Designing a small binder for a blue copper protein

A phenylalanine in a surface loop offers its aromatic ring to any binder that approaches this site. Around it lie several serines, an aspartate, a valine, a proline and a histidine. The target is a blue (type 1) copper domain-containing protein from the Patescibacteria group, and the sequence may cover just one domain. All structures and binding outcomes here come from a prediction model, and none is measured.

Target sequence: MANESQPTTNTSETTKPNTVSIESFSFKPSEITVKAGTEVTWMNNDSVTHTVTSDTNAFESGELAAGETYKHTFEEIGTFAYHCTPHSSMTGKVTVQ

Starting binder, a helical miniprotein of 90 residues: MSREELLNKLRKIADESESDEELMKKLMKGDYDDQAMLEVLTDFIKRQGDLEAARKALDNFRERHKGDDPAKVRTMSDVYIVAIAKVENQ

Folding the sequences together gives this model.
Amino acid sequence: MANESQPTTNTSETTKPNTVSIESFSFKPSEITVKAGTEVTWMNNDSVTHTVTSDTNAFESGELAAGETYKHTFEEIGTFAYHCTPHSSMTGKVTVQ
Amino acid sequence: MSREELLNKLRKIADESESDEELMKKLMKGDYDDQAMLEVLTDFIKRQGDLEAARKALDNFRERHKGDDPAKVRTMSDVYIVAIAKVENQ
């Protein structure tokens, strides 16, 4: 039985670099790679509130209402997994190198 | 379970449901993926063809399930709200 996993993408450059859209209960792209010192922007394009919450409590948007943005600058090299708290199936990852 | 198997299961639940409220109730009982529920609910609302009835069904669902687990009611309500918006913005 075929299982279609969400593809991993390293692309951050073709439209707005370092921007993640929140839409349809997803972070798009779900994985990005940036250089240390990069500011990443999340835009909530869904009609309900979401959060951008680090799995390790390194960053937290709080409630991000429809149409709002959240920005975080990644200073340290590493991988930073995150999720939406009320919608825990929504996950993402920022790789900083 | 593959995503296609999940979607087929949820579609069967939708086909067996007579109303939006009945479908939301059935979906809330499961711990289904939000994206899969969104897809199935969007199609269901589209097939019914009456957004005002869908909005009323949401209100009724929230009222009739006030005594249930608040997190589950919120999650189901949120998925349904986004489904309505997707149909509205076709």

The binder meets the target with its third helix (Asp34, Gln35, Leu38) and its fifth (Arg74, Asp78, Val79, Ile81, Val82, Lys86, which hydrogen-bonds to target Ser24). Each round makes substitutions in the best design so far and is judged against it. Substituted residues always belong to the binder, and the partners they touch belong to the target.

What do p.Leu38Phe, p.Arg74Phe and p.Val82Tyr do to the starting design? Leu38 rests on Ser24, Arg74 on Pro86, and Val82 on Phe25, Asp46 and Val48. Predicted binding is greatly reduced, and the model finds no dependable placement for the binder. The rings may crowd the interface, though none can be blamed individually.

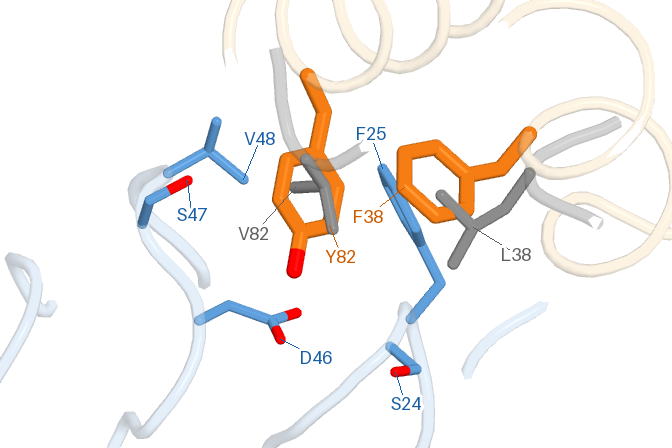
The substitutions p.Val82Tyr and p.Leu38Phe near Ser24, Phe25, Asp46 and Val48, with old side chains gray, new ones orange and target residues blue. Dashes in these pictures mark polar contacts in a single prediction; the description keeps to bonds found in a majority of the models.

How does the binder respond to p.Glu5Gln, p.Asp33Glu and p.Ile81Gly? Glu5 has no regular partner, Asp33 grazes Ser89, and Ile81 lies against Val48. The set is predicted to be strongly deleterious, leaving the binder's position uncertain. Glycine is a plausible cause, since it removes the side chain covering Val48 and tends to destabilize helices.

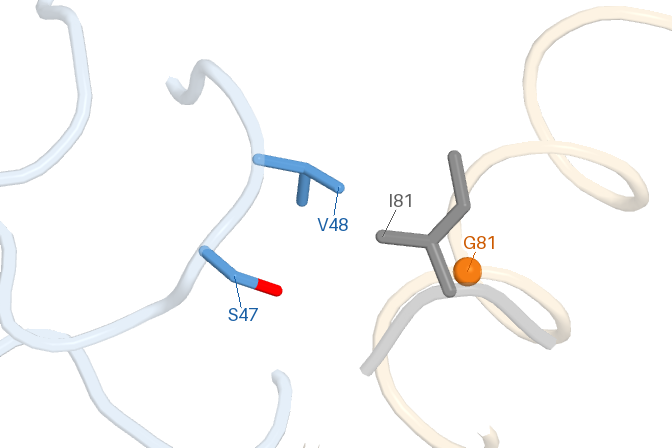
The substitution p.Ile81Gly beside Ser47 and Val48.

What follows from p.Arg3Trp, p.Asp78Glu and p.Val79Ala? Arg3 makes no lasting contact and Val79 touches Phe25. Asp78 nestles against Phe25, Val48 and His87, and hydrogen-bonds to that histidine. Predicted affinity is much lower, with no reliable complex. A longer acid may fit this pocket poorly, while alanine offers Phe25 less surface.

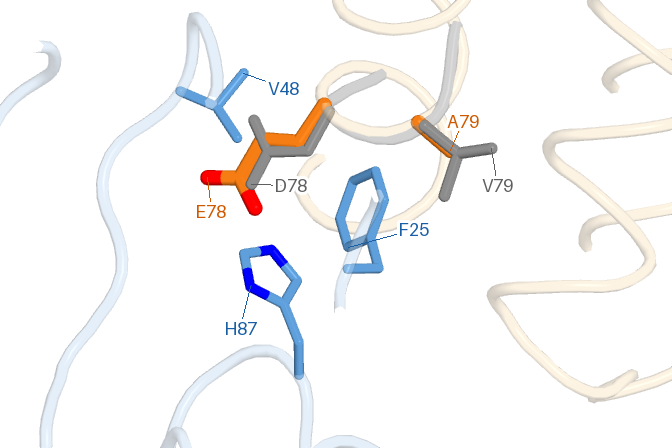
The substitutions p.Asp78Glu and p.Val79Ala near Phe25, Val48 and His87, overlaid on the earlier design's pose.

Where do p.Ser2Arg, p.Arg3Leu and p.Thr75Val lead? Ser2 and Arg3 do not engage the target, and Thr75 just brushes Pro86. Together they are predicted to strengthen binding, and all are carried forward. Val75 lightly touches both Pro86 and His87, while the other two still have no partner. Exchanging a hydroxyl for a methyl may suit those rings, but such faint contacts do not fully explain the gain.

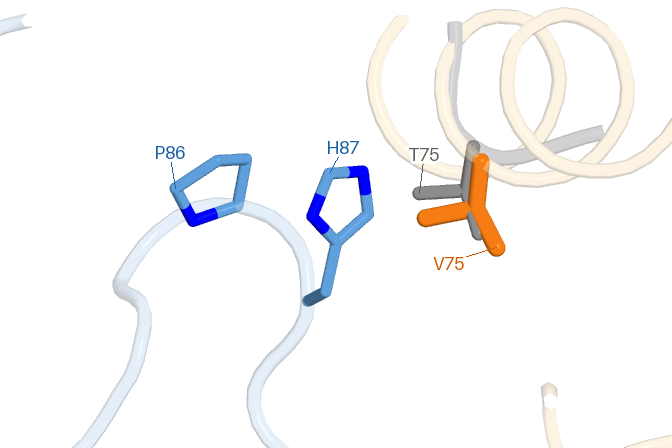
The substitution p.Thr75Val beside Pro86 and His87.

What happens with p.Asp33Glu and p.Asp78Thr? Asp33 skims Ser89, and Asp78 holds its hydrogen bond to His87. By the model, this variant is far less likely to bind, and no clear arrangement emerges. Threonine is uncharged and branches close to the backbone, so it may be unable to reproduce the carboxylate's bond.

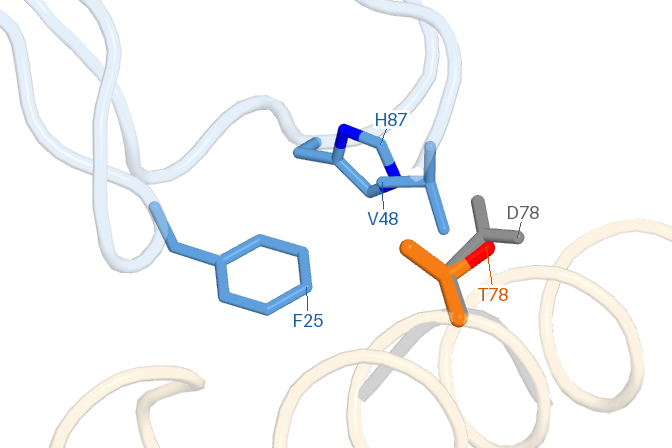
The substitution p.Asp78Thr near Phe25, Val48 and His87, overlaid on the earlier design's pose.

How about p.Arg74Asn with p.Asp78Arg? Arg74 leans on Pro86, one helical turn from where Asp78 meets His87. The pair is predicted to weaken binding severely, and the model cannot place the binder with confidence. Arginine at 78 reverses the charge and adds bulk in a probably snug spot, and asparagine may fall short of Pro86.

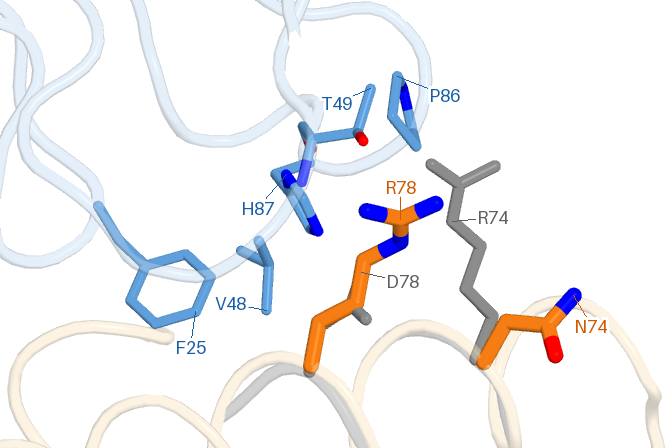
The substitutions p.Asp78Arg and p.Arg74Asn near Phe25, Val48, Pro86 and His87, overlaid on the earlier design's pose.

What is the effect of p.Asp34Thr, p.Gln35Ala and p.Val79Thr? All three original residues touch Phe25. Asp34 also hydrogen-bonds to Ser89, and Gln35 to Ser26 and the Phe25 backbone. Predicted binding is sharply reduced. Both threonines still meet Phe25, but those hydrogen bonds vanish, Ala35 loses the target, and Val82 leaves Asp46. The combined loss of polar and nonpolar contact probably accounts for it.

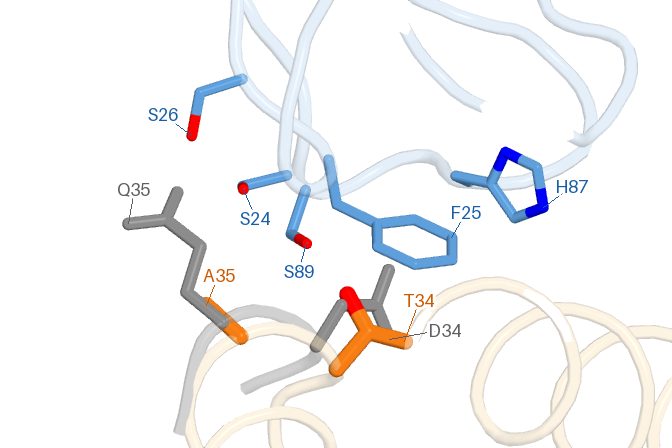
The substitutions p.Asp34Thr and p.Gln35Ala near Phe25, Ser26 and Ser89.

How do p.Arg74Val and p.Ala85Gln fare? Arg74 lies along Pro86, and Ala85 only grazes Ser47. Predicted affinity is lower. Val74 has no steady partner, Gln85 does no more than alanine did, and Val82 slips off Asp46. Arginine's length seems to be what lets this position reach the proline.

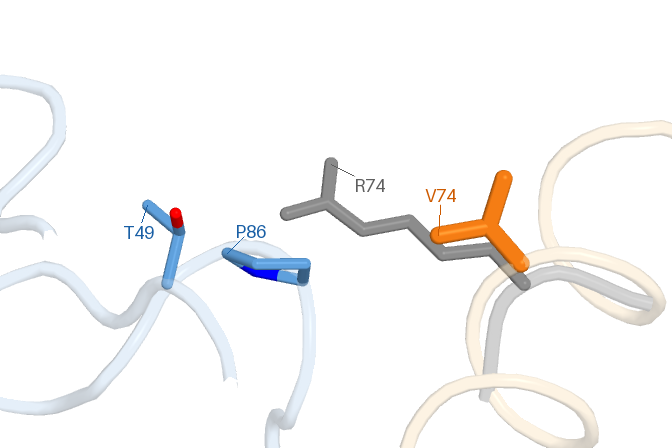
The substitution p.Arg74Val beside Thr49 and Pro86.

What comes of p.Leu38His, p.Arg74Ser and p.Asp78Asn? Leu38 now rests on both Ser24 and Phe25, Arg74 on Pro86, and Asp78 bonds to His87. The combination is predicted to be highly deleterious, with no trustworthy binding geometry. Asparagine keeps aspartate's shape without its charge, so the charge may matter, but a more polar residue at 38 and a shorter one at 74 could also be responsible.

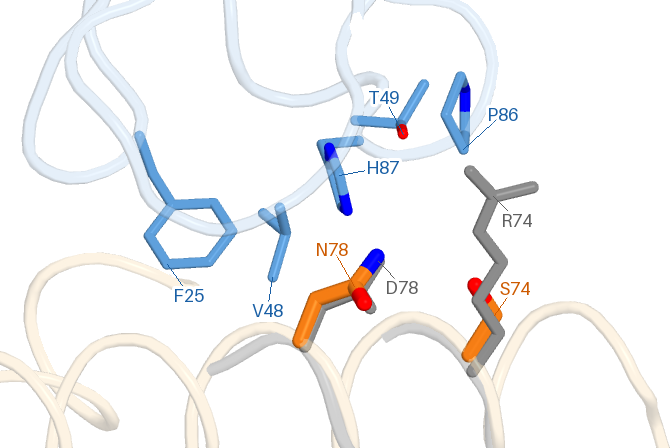
The substitutions p.Asp78Asn and p.Arg74Ser near Phe25, Pro86 and His87, overlaid on the earlier design's pose.

What does the model make of p.Gln35Ile, p.Leu38Tyr and p.Val82Ile? All three original residues border Phe25, with Gln35 also bonding to Ser26, Leu38 touching Ser24, and Val82 touching Asp46 and Val48. It predicts much weaker binding. Ile35 moves to Ser89, Tyr38 keeps only Ser24, and Ile82 adds Ser24. Asp33 gains a hydrogen bond to Ser89, while Lys86 loses its bond to Ser24. The added bulk may shift the helices into a poorer fit.

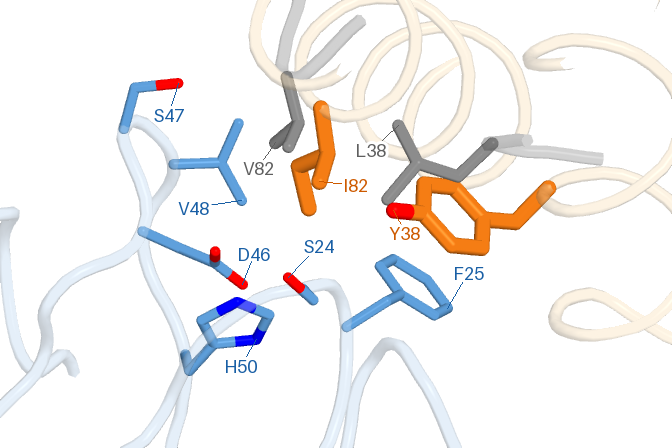
The substitutions p.Val82Ile and p.Leu38Tyr near Ser24, Phe25, Asp46 and Val48.

What if the fifth helix receives p.Val82Arg and p.Ala85Trp? Val82 sits among Phe25, Asp46 and Val48, and Ala85 is just within reach of Ser47. Predicted affinity is far lower, and the binder has no settled position. Although Asp46 could pair with an arginine, a long charged chain probably suits the nonpolar patch badly, and tryptophan adds further bulk.

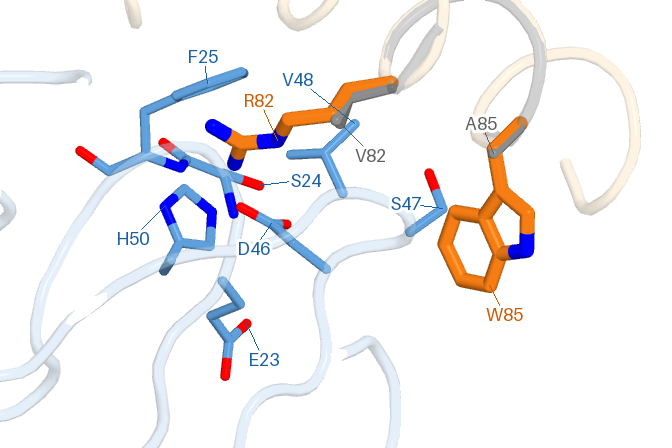
The substitutions p.Val82Arg and p.Ala85Trp near Phe25, Asp46, Ser47 and Val48, overlaid on the earlier design's pose.

And if the third helix receives p.Asp34Glu and p.Gln35Tyr? Both original residues touch Phe25, with Asp34 bonding to Ser89 and Gln35 to Ser26 and the Phe25 backbone. The pair is predicted to be beneficial and joins the best design so far. Glu34 keeps aspartate's contacts and extends to His87. Tyr35 gives up glutamine's contacts and settles against Ser24, so those hydrogen bonds are dispensable in this setting. Either the longer acid or the new ring could supply the gain.

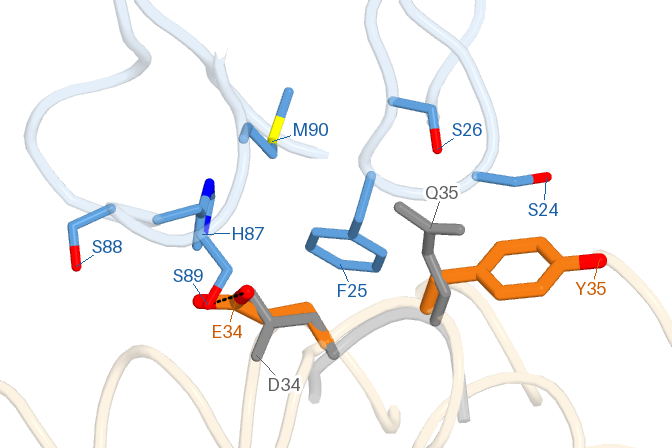
The substitutions p.Asp34Glu and p.Gln35Tyr near Ser24, Phe25, His87 and Ser89.

What do p.Ile81Gln and p.Ala85His bring? Ile81 covers Val48, and Ala85 brushes Ser47. Predicted binding is essentially unchanged, and neither is kept. Gln81 still lies against Val48 and hydrogen-bonds to the Ser47 backbone, while His85 rests on Ser47. The new contacts may merely repay the cost of taking polar groups out of water.

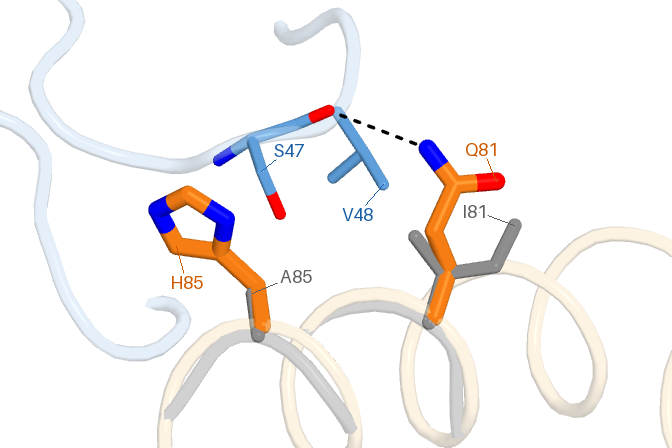
The substitutions p.Ile81Gln and p.Ala85His beside Ser47 and Val48.

How do p.Tyr35Phe and p.Val82Asp play out? Tyr35 touches Ser24, and Val82 now touches just Phe25 and Val48. The variant is much less likely to bind, by the model, which yields no convincing complex. Aspartate puts a charge against nonpolar side chains and near the target's Asp46. That seems costlier than losing tyrosine's hydroxyl, though the two are not separated.

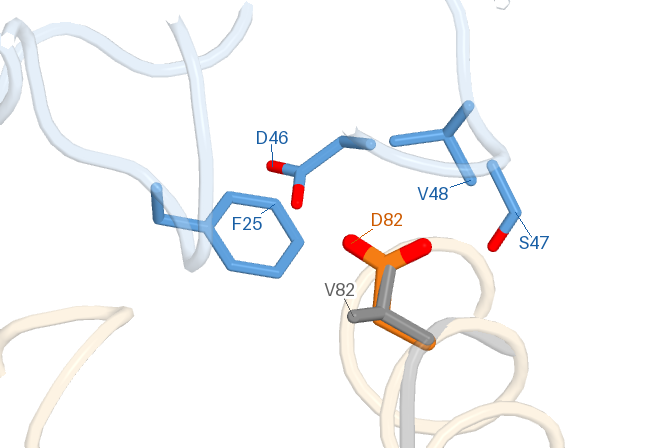
The substitution p.Val82Asp near Phe25, Asp46 and Val48, overlaid on the earlier design's pose.

What results from p.Asp33Ser, p.Leu38Lys and p.Arg74Asn? Asp33 grazes Ser89, Leu38 meets Ser24 and Phe25, and Arg74 meets Pro86. Predicted binding is heavily reduced, and the binder's placement is unresolved. Lysine brings a charge to the aromatic ring's nonpolar surroundings, and asparagine may again be too short for Pro86.

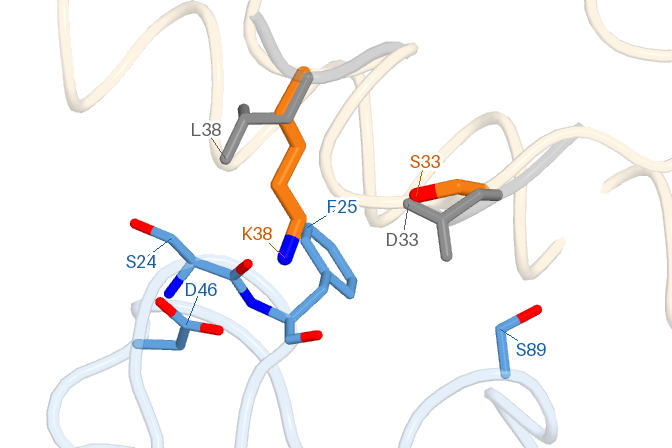
The substitutions p.Leu38Lys and p.Asp33Ser near Ser24, Phe25 and Ser89, overlaid on the earlier design's pose.

What about p.Lys25Glu, p.Glu34Asn and p.Arg47Lys? The binder's Lys25 and Arg47 have no steady partners, whereas Glu34 touches Phe25 and His87 and bonds to Ser89. These are predicted to weaken binding. Asn34 retains only Phe25, and the other two stay out of contact. As with Thr34, the Ser89 bond is gone, which suggests that this position favors a carboxylate.

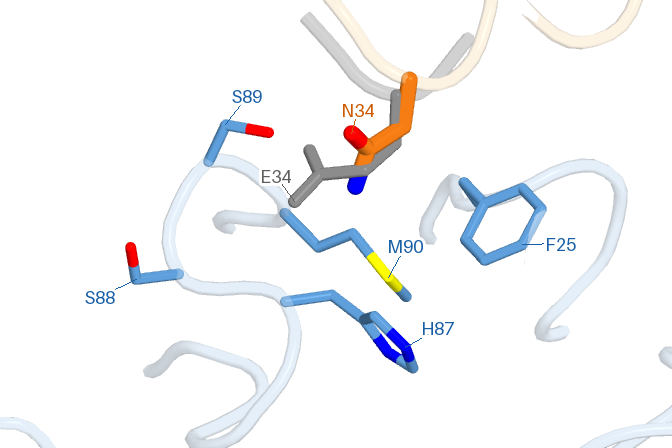
The substitution p.Glu34Asn near Phe25, His87 and Ser89.

How does the design take p.Leu38Ala, p.Asp78Glu and p.Ala85Asp? Leu38 spans Ser24 and Phe25, Asp78 fits among Phe25, Val48 and His87, and Ala85 skims Ser47. Predicted affinity is much lower. Glu78 keeps Val48 and the His87 hydrogen bond but leaves Phe25, Ala38 loses Ser24, and Arg74 comes off Pro86. New contacts of Asp85 with Ser47, Asp33 with Ser89 and Val75 with His87 do not compensate. The histidine bond apparently needs close packing around it.

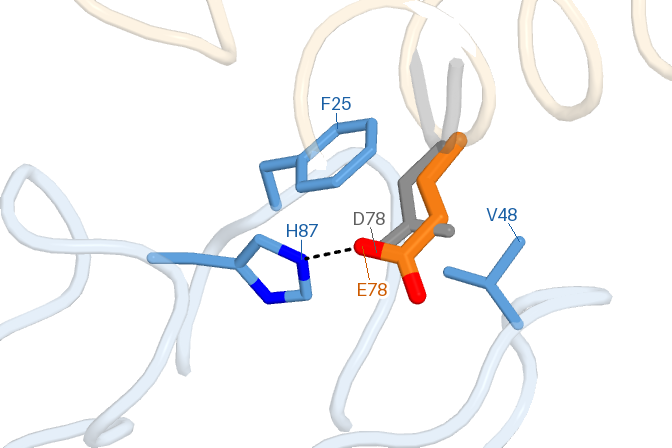
The substitution p.Asp78Glu near Phe25, Val48 and His87.

What do the neighboring p.Asp78Thr and p.Val79Leu produce? Both original residues touch Phe25, and Asp78 also engages Val48 and His87. They are predicted to be strongly deleterious, and no bound arrangement is dependable. Threonine again removes the carboxylate, and leucine may crowd the ring.

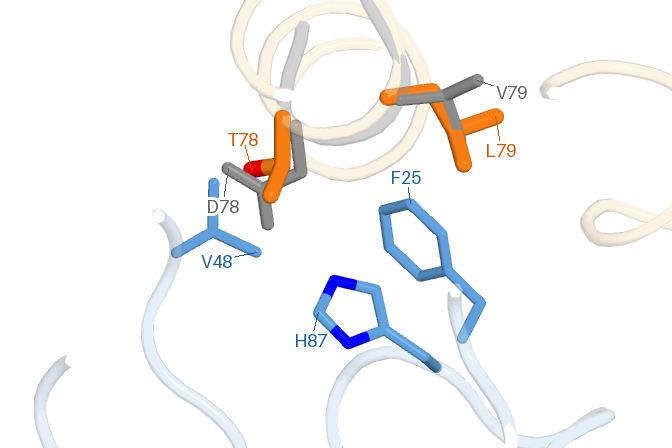
The substitutions p.Asp78Thr and p.Val79Leu near Phe25, Val48 and His87, overlaid on the earlier design's pose.

The best design overall carries p.Ser2Arg, p.Arg3Leu, p.Asp34Glu, p.Gln35Tyr and p.Thr75Val. Its predicted binding is greatly improved over the start, and its interface is modelled with confidence.

Final sequence: MRLEELLNKLRKIADESESDEELMKKLMKGDYDEYAMLEVLTDFIKRQGDLEAARKALDNFRERHKGDDPAKVRVMSDVYIVAIAKVENQ

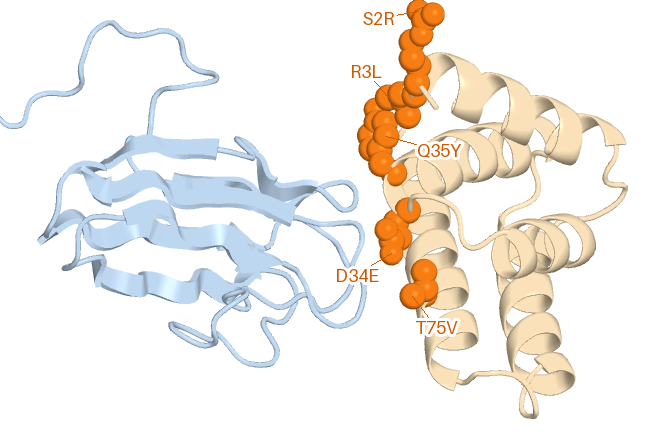
The whole final complex, with the target pale blue, the binder pale orange and side chains that differ from the start as orange spheres.

The predictions favor a binder that surrounds the target's Phe25 with moderately sized nonpolar side chains: leucine at 38 and valines at 79 and 82. They favor two acids beside that ring, Asp78 bonding to His87 and Glu34 bonding to Ser89. At the edges, they favor a long Arg74 reaching Pro86, Val75 next to it, and Tyr35 and Lys86 at Ser24. Position 81 seems to need enough side chain to cover Val48, with isoleucine or glutamine serving, while extra contact at 85 brings no predicted gain.

The predictions argue against replacing Asp78, shortening Arg74, removing the acid at 34, putting glycine at 81, resizing 38 or 79, adding bulk at 82, or placing a charge at 38 or 82. Every substitution is tested in company, so these preferences are inferred from patterns across rounds.